# Mutating a minibinder against MxaD

The target is the MxaD protein from Pseudomonadota.

Target sequence: MKKILQFFAITLAVLPMIASAHGPTRQSVKESVFINASPEKVWAVLSDFTAIDKWHPAVASVEMLSDNERKLTLKGEGHPTITEKLEKLDNDKMMMIYKIEKMSVIKTITYNSKDTPYYTLPVNNYKSWLSVKAKDGGSEVTWKGKFYRSFMDNPPVPEGQSDEDAVNAVKGVYTSGLNNLKAMLEK

Starting binder: QLSPYAPKSPELLEELVRERERIREKNGGGLPSEEEFRRLEKLYERAFPRASALDVAIFRGQLEQAAAQ

Backbone model:
Amino acid sequence: MKKILQFFAITLAVLPMIASAHGPTRQSVKESVFINASPEKVWAVLSDFTAIDKWHPAVASVEMLSDNERKLTLKGEGHPTITEKLEKLDNDKMMMIYKIEKMSVIKTITYNSKDTPYYTLPVNNYKSWLSVKAKDGGSEVTWKGKFYRSFMDNPPVPEGQSDEDAVNAVKGVYTSGLNNLKAMLEK
Amino acid sequence: QLSPYAPKSPELLEELVRERERIREKNGGGLPSEEEFRRLEKLYERAFPRASALDVAIFRGQLEQAAAQ
């Protein structure tokens, strides 16, 4: 009795050797909103570095640490903080540049046998541009940030500390702030 | 929009939404108590485990905005 055993070789899925882990890459977020108000009216609100709590829904209070350095206390349990430094304020161009200097640690986990802090925002080396331009009889407000994820080591990253988590967090900051600013100024 | 993240499960999202509406109705559309805020923030964190502390602060601020109408 002859039986030819015909076995098909299992298709070798050449899984790409993508495990070549890289450190974090620089991320960018840019959000814009149209506000049916004059650029001067919009800029008067945004240019006051001391008063972001007046228009950003996440901010409970602002403490000025110096002429160009603000400490934000956010709403919610634990009173998380972000310290920011103003790098440039250009009233003629209606533009400002600022960076994050420091944030509170909201929790610490053990990850790969190392204490790993989680900060108020899951970013590192954060810099931002906020500007107003005249557009269509009103204003276009643009908020842009450049940053890295907070967890600077190679993958795998802990939950909440990926590039996508950093991008989503910054998107949330910009969209919630811009939407509330629009609602305030168009009343 | 409650979050830029997908919720952990539909059940946790439903629980958050139900509790928010219950608290809103209980307070006649007015401001939640501090204890009610903390409860909603915990439900938010369970529904969106990838949310940052700032996302929770945004959620809190949106609850306050809704009560100000």
């Amino acid at each position: 009795m002859k039986k030819i055993l015909q076995f098909f070789a299992i298709t070798l899925a050449v899984l790409p050797m993508i495990a070549s882990a890289h450190g974090p890459t620089r991320q960018s977020v840019k959000e814009s909103v149209f506000i049916n108000a004059s650029p001067e009216k919009v800029w008067a609100v945004l240019s006051d570095f001391t008063a972001i709590d007046k228009w950003h829904p996440a901010v409970a209070s602002v403490e000025m640490l110096s002429d160009n350095e603000r400490k934000l206390t956010l709403k919610g349990e634990g009173h998380p903080t972000i310290t920011e430094k103003l790098e440039k304020l250009d009233n003629d161009k209606m533009m400002m540049i600022y960076k994050i200097e420091k944030m509170s640690v909201i929790k610490t986990i053990t990850y790969n046998s190392k204490d790993t802090p989680y900060y108020t925002l899951p970013v590192n080396n954060y810099k931002s541009w906020l500007s107003v331009k005249a557009k269509d009889g009103g204003s276009e407000v643009t908020w842009k940030g450049k940053f890295y994820r907070s967890f600077m080591d190679n993958p795998p990253v802990p939950e909440g500390q990926s590039d996508e988590d950093a991008v989503n967090a910054v998107k949330g900051v910009y969209t919630s702030g811009l939407n509330n600013l629009k609602a305030m100024l168009e009343k | 929009q409650l979050s830029p993240y997908a919720p952990k499960s539909p059940e946790l999202l439903e629980e958050l939404v139900r509790e928010r509406e219950r608290i809103r109705e209980k307070n006649g559309g007015g401001l939640p108590s501090e204890e009610e805020f903390r409860r909603l923030e915990k439900l938010y964190e369970r529904a969106f485990p990838r949310a940052s502390a700032l996302d929770v602060a945004i959620f809190r601020g949106q609850l306050e905005q809704a009560a100000a109408q």

All structures and binding outcomes here are computed, not measured.

## Round 1

Does binding survive P4K + E64Y intact?

Prediction: No, it weakens sharply. In the starting design, the current lead, loop residue P4 rests on target N168, and E64 in helix 3 forms a salt bridge with target K75. The variant has no reliable pose. Tyrosine cannot supply that charge pairing, but either mutation could be responsible.

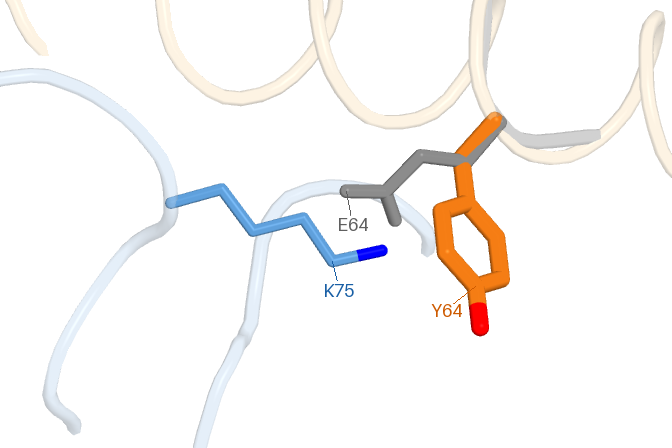
E64Y overlaid on the earlier pose near target K75, with the old side chain gray, the new one orange and target residues blue. Here and below, any dashes link polar atoms that lie close in one sampled model; some don't hold up in repeat predictions, and the text doesn't count them.

## Round 2

Is I58V + E64Q likely to strengthen binding?

Prediction: No, it is probably neutral, so the lead stands. In helix 3, the shorter V58 keeps target S176 and trades target G172 for A58. Q64 replaces the salt bridge to target K75 with a hydrogen bond, suggesting that an uncharged polar partner can serve. Binder Y5 loses its hydrogen bond to target D165.

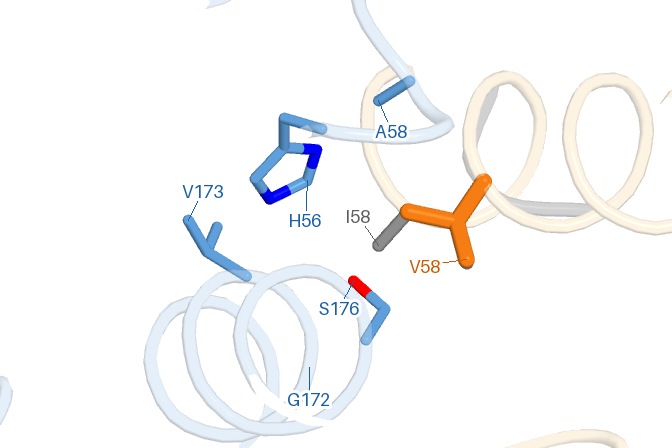
I58V with target A58, G172 and S176.

## Round 3

Is L54V something I'd regret ordering, for binding?

Prediction: Probably; binding gets worse. From helix 3, L54 reaches a hydrophobic patch of target A58, L74, L121 and V173. Valine meets only target T120 and L121, and the pose changes. It seems too short to anchor the helix.

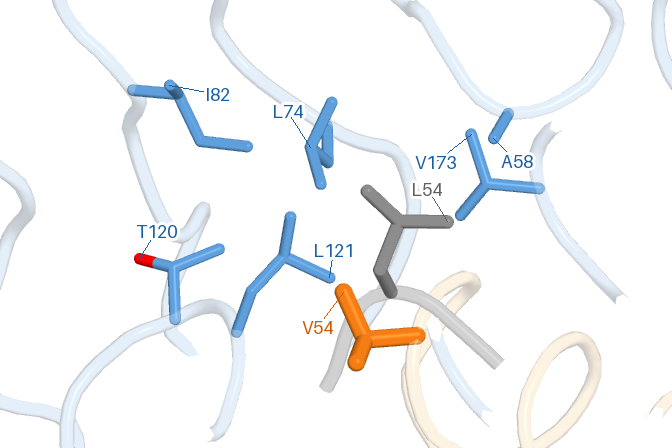
L54V among target A58, L74, T120, L121 and V173.

## Round 4

Can R38L + A53Y + R60E out-bind the current lead?

Prediction: No, it falls far short, with no dependable pose. In the lead, R38 in helix 2 grazes target E77. In helix 3, A53 fits against target P80, I106 and T120, while R60 lies on target K75. Tyrosine may crowd the alanine's space, though the effects cannot be separated.

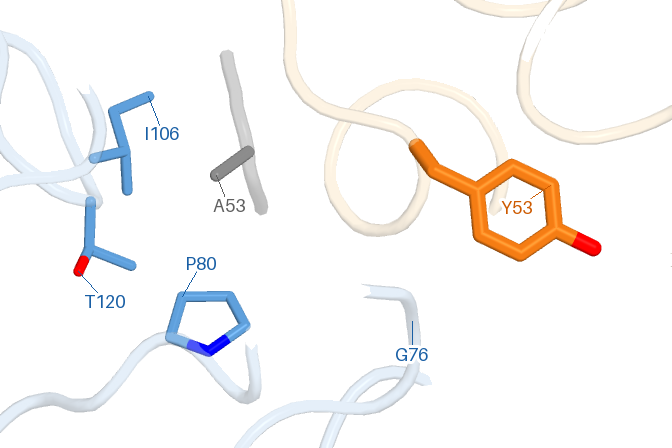
A53Y overlaid on the earlier pose near target P80, I106 and T120.

## Round 5

Does binding survive E41S + I58Y intact?

Prediction: Yes, about intact, and the lead stays. Serine gives up the hydrogen bond from E41, in helix 2, to the backbone of target E77. Y58 keeps target S176 and exchanges G172 for P57. Binder P4, Y5 and L54 also lose interactions, so the contacts do not readily explain the tie.

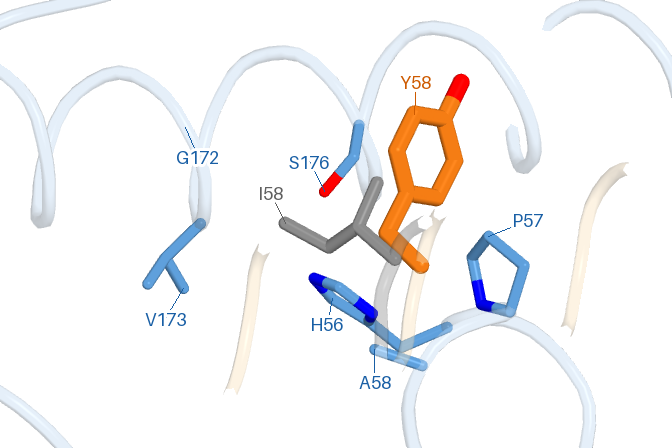
I58Y with target P57, G172 and S176.

## Round 6

Is P4Q + D55R + A57Q likely to strengthen binding?

Prediction: No, it probably weakens it greatly. The lead's P4 touches target N168, D55 in helix 3 brushes target A169, and A57 nestles against target A58, L74 and K75. No convincing complex emerges. Glutamine may be too large for position 57, but it is not tested alone.

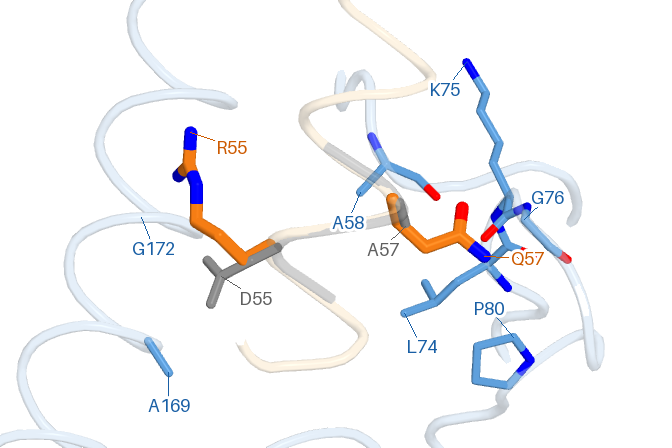
A57Q and D55R overlaid on the earlier pose near target A58, L74, K75 and A169.

## Round 7

Would I regret ordering L54P + R60T?

Prediction: Probably; binding gets much worse, and the pose is uncertain. The mutations remove the leucine in the target's hydrophobic patch and the arginine alongside target K75. Proline also lacks a backbone NH and could distort helix 3.

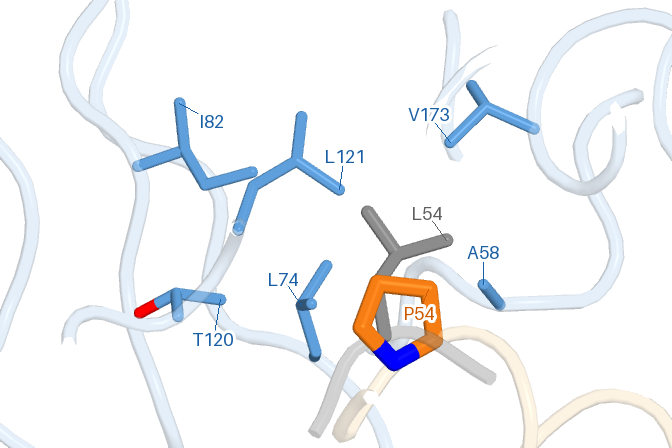
L54P overlaid on the earlier pose near target A58, L74, L121 and V173.

## Round 8

Can R38V + A57L out-bind the current lead?

Prediction: No, it trails badly and finds no reliable pose. Binder R38 only skims target E77, whereas A57 sits close against target A58, L74 and K75. Crowding by leucine is the likelier cause, echoing round 6, though it is not isolated.

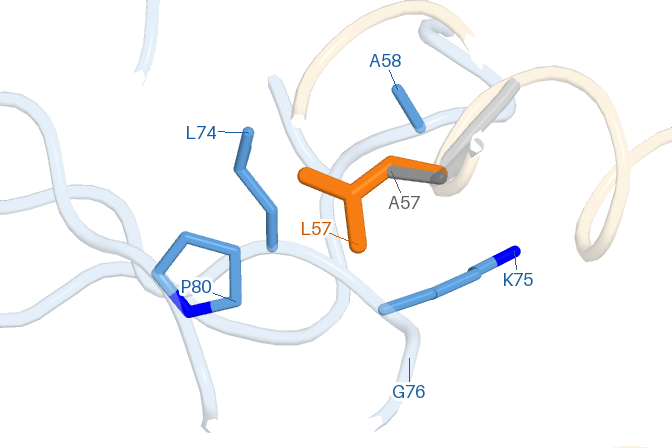
A57L overlaid on the earlier pose near target A58, L74 and K75.

## Round 9

Does binding survive S52H intact?

Prediction: No, it weakens. In the loop before helix 3, histidine keeps serine's contact with target P122 and adds a hydrogen bond to the backbone of target G160. However, binder Y5 and E41 lose their hydrogen bonds to the target backbone, and R50 loses its salt bridge to target E164. Those losses apparently outweigh the gain.

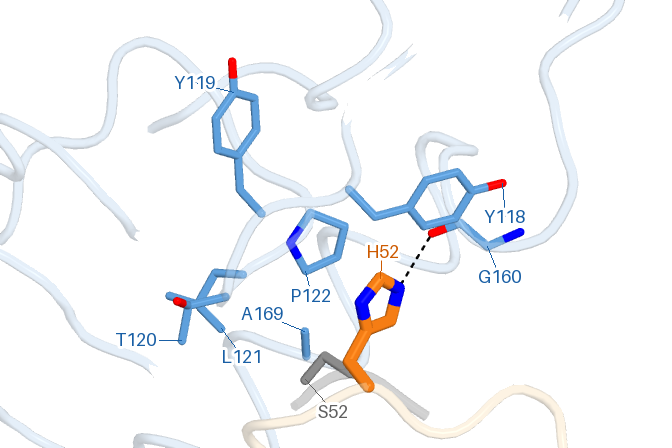
S52H with target P122 and G160.

## Round 10

Is A53D likely to strengthen binding?

Prediction: No, it probably weakens it severely, leaving no trustworthy pose. Alanine's methyl group faces the largely nonpolar surface of target P80, I106 and T120. Aspartate would plausibly shed water there without a positive partner to compensate.

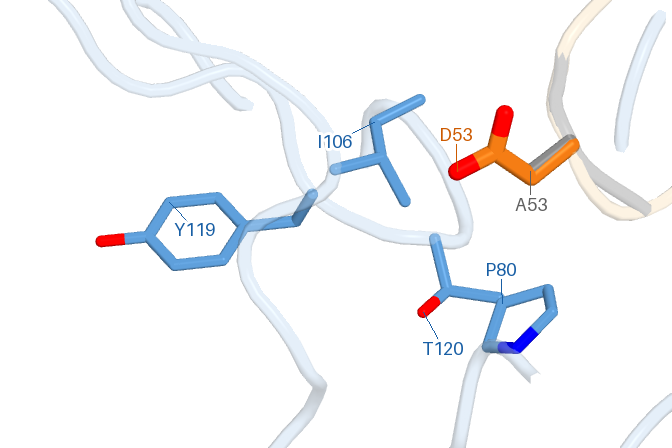
A53D overlaid on the earlier pose near target P80, I106 and T120.

## Round 11

Is Y5F + R50F an order I'd regret?

Prediction: No, it improves binding and becomes the current lead. Both are loop positions. Without tyrosine's hydroxyl, F5 loses the hydrogen bond to the backbone of target D165, but still packs against target D165 and N168 and adds A169. F50 gives up salt bridges to target E164 and D165, lying against E159 and D165. Aromatic packing may compensate, but neither mutation can be credited alone.

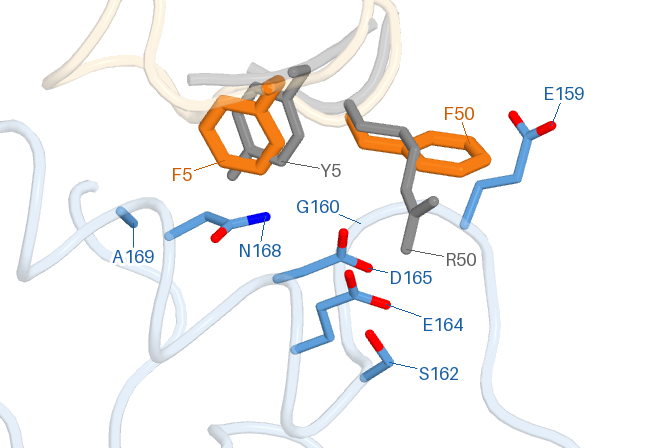
R50F and Y5F with target E159, E164, D165, N168 and A169.

## Round 12

Can A53W + I58H out-bind the current lead?

Prediction: No, it falls far short. The lead's A53 touches target P80 and I106, and its I58 touches target S176. The variant has no settled pose. Tryptophan may overfill position 53, and the more polar histidine may add to the cost.

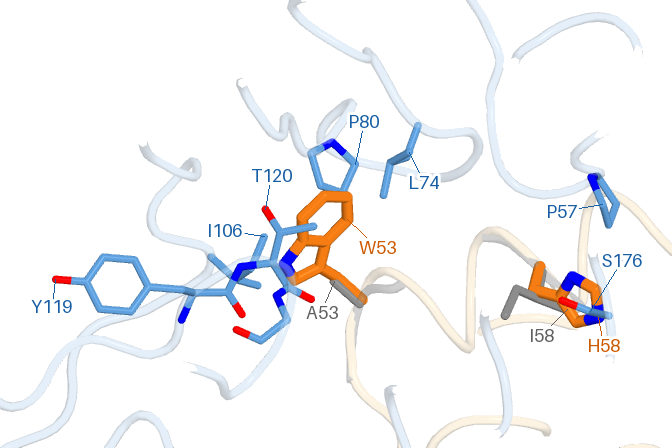
A53W and I58H overlaid on the earlier pose near target P80, I106 and S176.

## Round 13

Does binding survive L54Y + A57D + G61S intact?

Prediction: No, it weakens drastically, with no credible pose. In the lead, L54 and A57 both touch target L74, while G61, further along helix 3, grazes target P57 and K75. Burying a hydroxyl and a carboxylate beside the hydrophobic patch could be costly, though the blame cannot be divided.

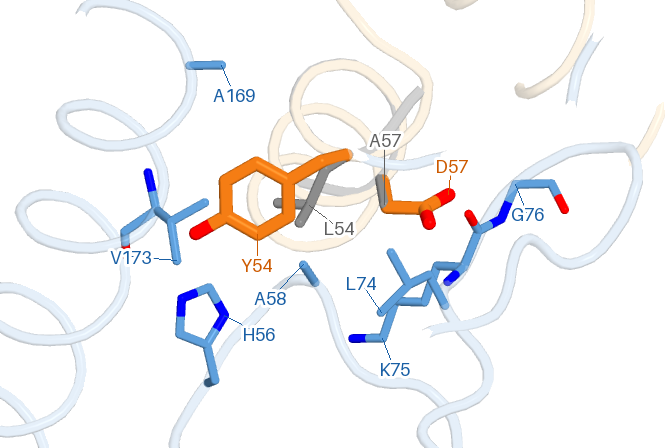
L54Y and A57D overlaid on the earlier pose near target A58, L74, K75 and V173.

## Round 14

Is E41V + E64K likely to strengthen binding?

Prediction: No, it probably weakens it greatly, and the binder cannot be placed reliably. In this lead, E41 only brushes target G76 and E77, while E64 pairs with target K75. Lysine would turn that attraction into repulsion, making it the stronger suspect.

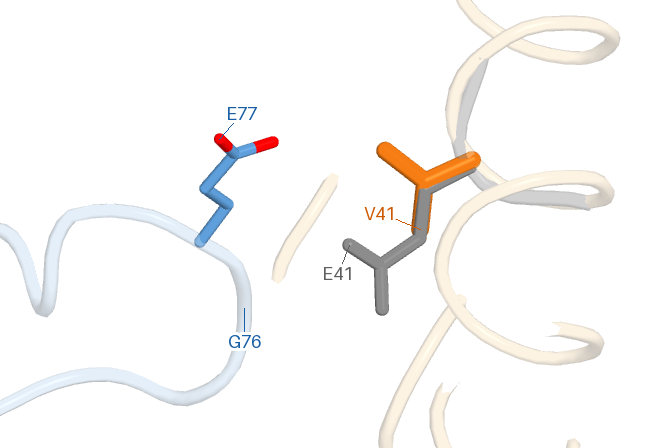
E41V overlaid on the earlier pose near target G76 and E77.

## Round 15

Would I regret ordering I58Y?

Prediction: Probably; binding gets far worse. Replacing the isoleucine against target S176 leaves no dependable pose. The same tyrosine is tolerated in round 5, alongside E41S and before Y5F + R50F. Its effect seems to depend on the rest of the binder, and the contacts do not show why.

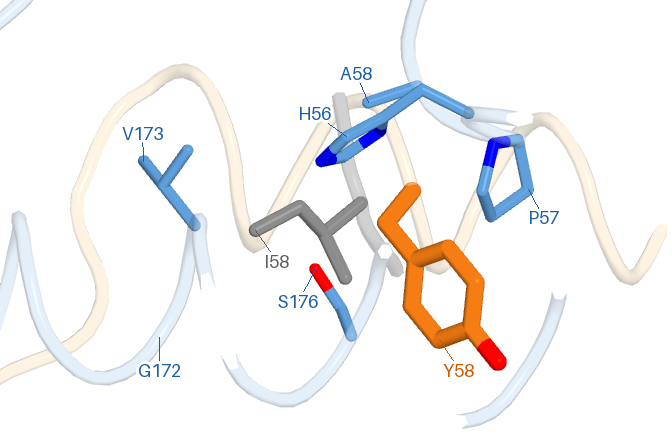
I58Y with target P57, G172 and S176.

## Round 16

Can L54F out-bind the current lead?

Prediction: Yes, by a wide margin, and it becomes the lead. Phenylalanine keeps leucine's contacts with target L74, L121 and V173, along with the backbone hydrogen bond to target T120. It also reaches target H56, A58 and I82. The larger nonpolar ring appears to fill a pocket that leucine only partly occupies.

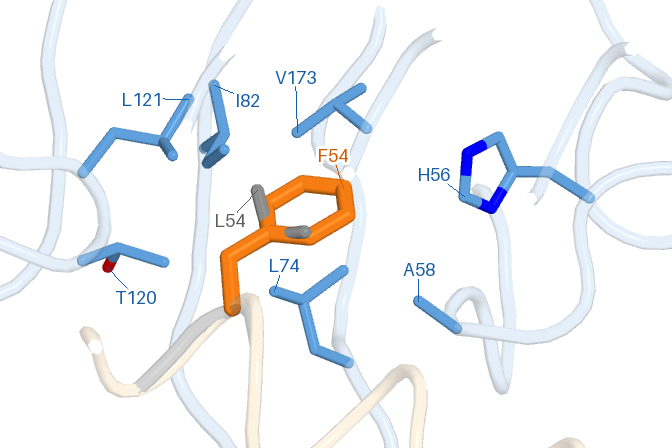
L54F among target H56, A58, L74, I82, L121 and V173.

## Round 17

Does binding survive E41D + F54V + A57G intact?

Prediction: No, it weakens sharply. All three side chains shrink. D41 loses the hydrogen bond to target E77, V54 loses target H56, A58 and I82, and G57 no longer presses on target A58, L74 and K75. New contacts from binder A53 and R60 evidently do not compensate. Round 3 suggests that the valine accounts for some of the decline.

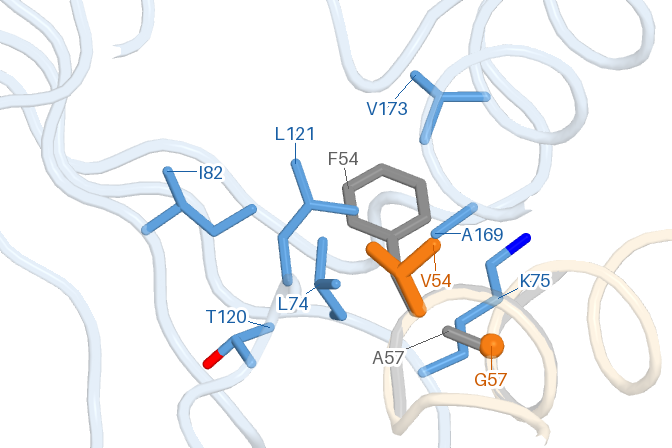
F54V and A57G with target L74, K75, I82, L121 and V173.

## Round 18

Is V17L + F50R + G61A likely to strengthen binding?

Prediction: Yes, likely, and it takes the lead. Position 17, in helix 1, has no stable target contact before or after. Restoring R50 recovers the salt bridges to target E164 and D165. A61 packs against target P57, which glycine only grazes, and alanine may also steady helix 3. Nearby, binder P49 gains target E159, and F5 trades target A169 for E164. No mutation's share is isolated.

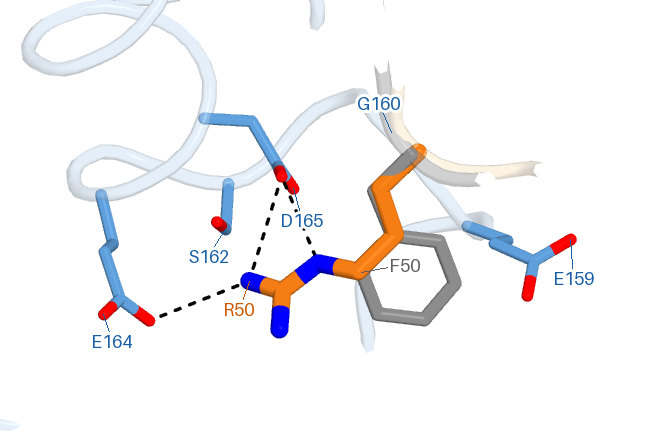
F50R with target E159, E164 and D165.

## What the predictions favor

The best design comes from round 18 and carries Y5F + V17L + L54F + G61A. It has a confidently modelled interface and is predicted to bind far better than the start.

Final binder: QLSPFAPKSPELLEELLRERERIREKNGGGLPSEEEFRRLEKLYERAFPRASAFDVAIFRAQLEQAAAQ

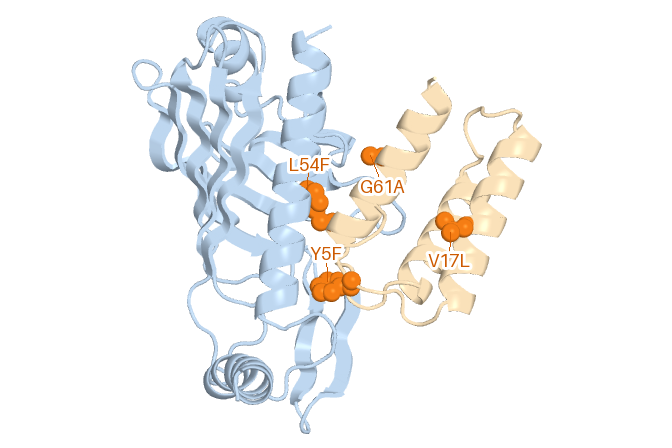
The final complex, with the target pale blue, the binder pale orange and side chains that differ from the start as orange spheres.

The predictions favor an interface built on helix 3. The clearest preference is phenylalanine at binder position 54, in the pocket of target H56, A58, L74, I82, L121 and V173. Flanking positions 53 and 57 seem to need alanine, although only A53D is tested alone. Isoleucine or valine suits position 58 beside target S176, and alanine fits position 61 against target P57.

Around this core, the favored design pairs binder E64 with target K75, where glutamine also appears tolerable, and binder R50 with target E164 and D165. Binder F5 lies on target D165 and N168, and E41 hydrogen-bonds to the backbone of target E77.

The predictions argue against shrinking position 54, adding bulk or charge at 53 or 57, and placing histidine at 52. Tyrosine at 58 is risky, as, on less direct evidence, is lysine at 64 facing target K75.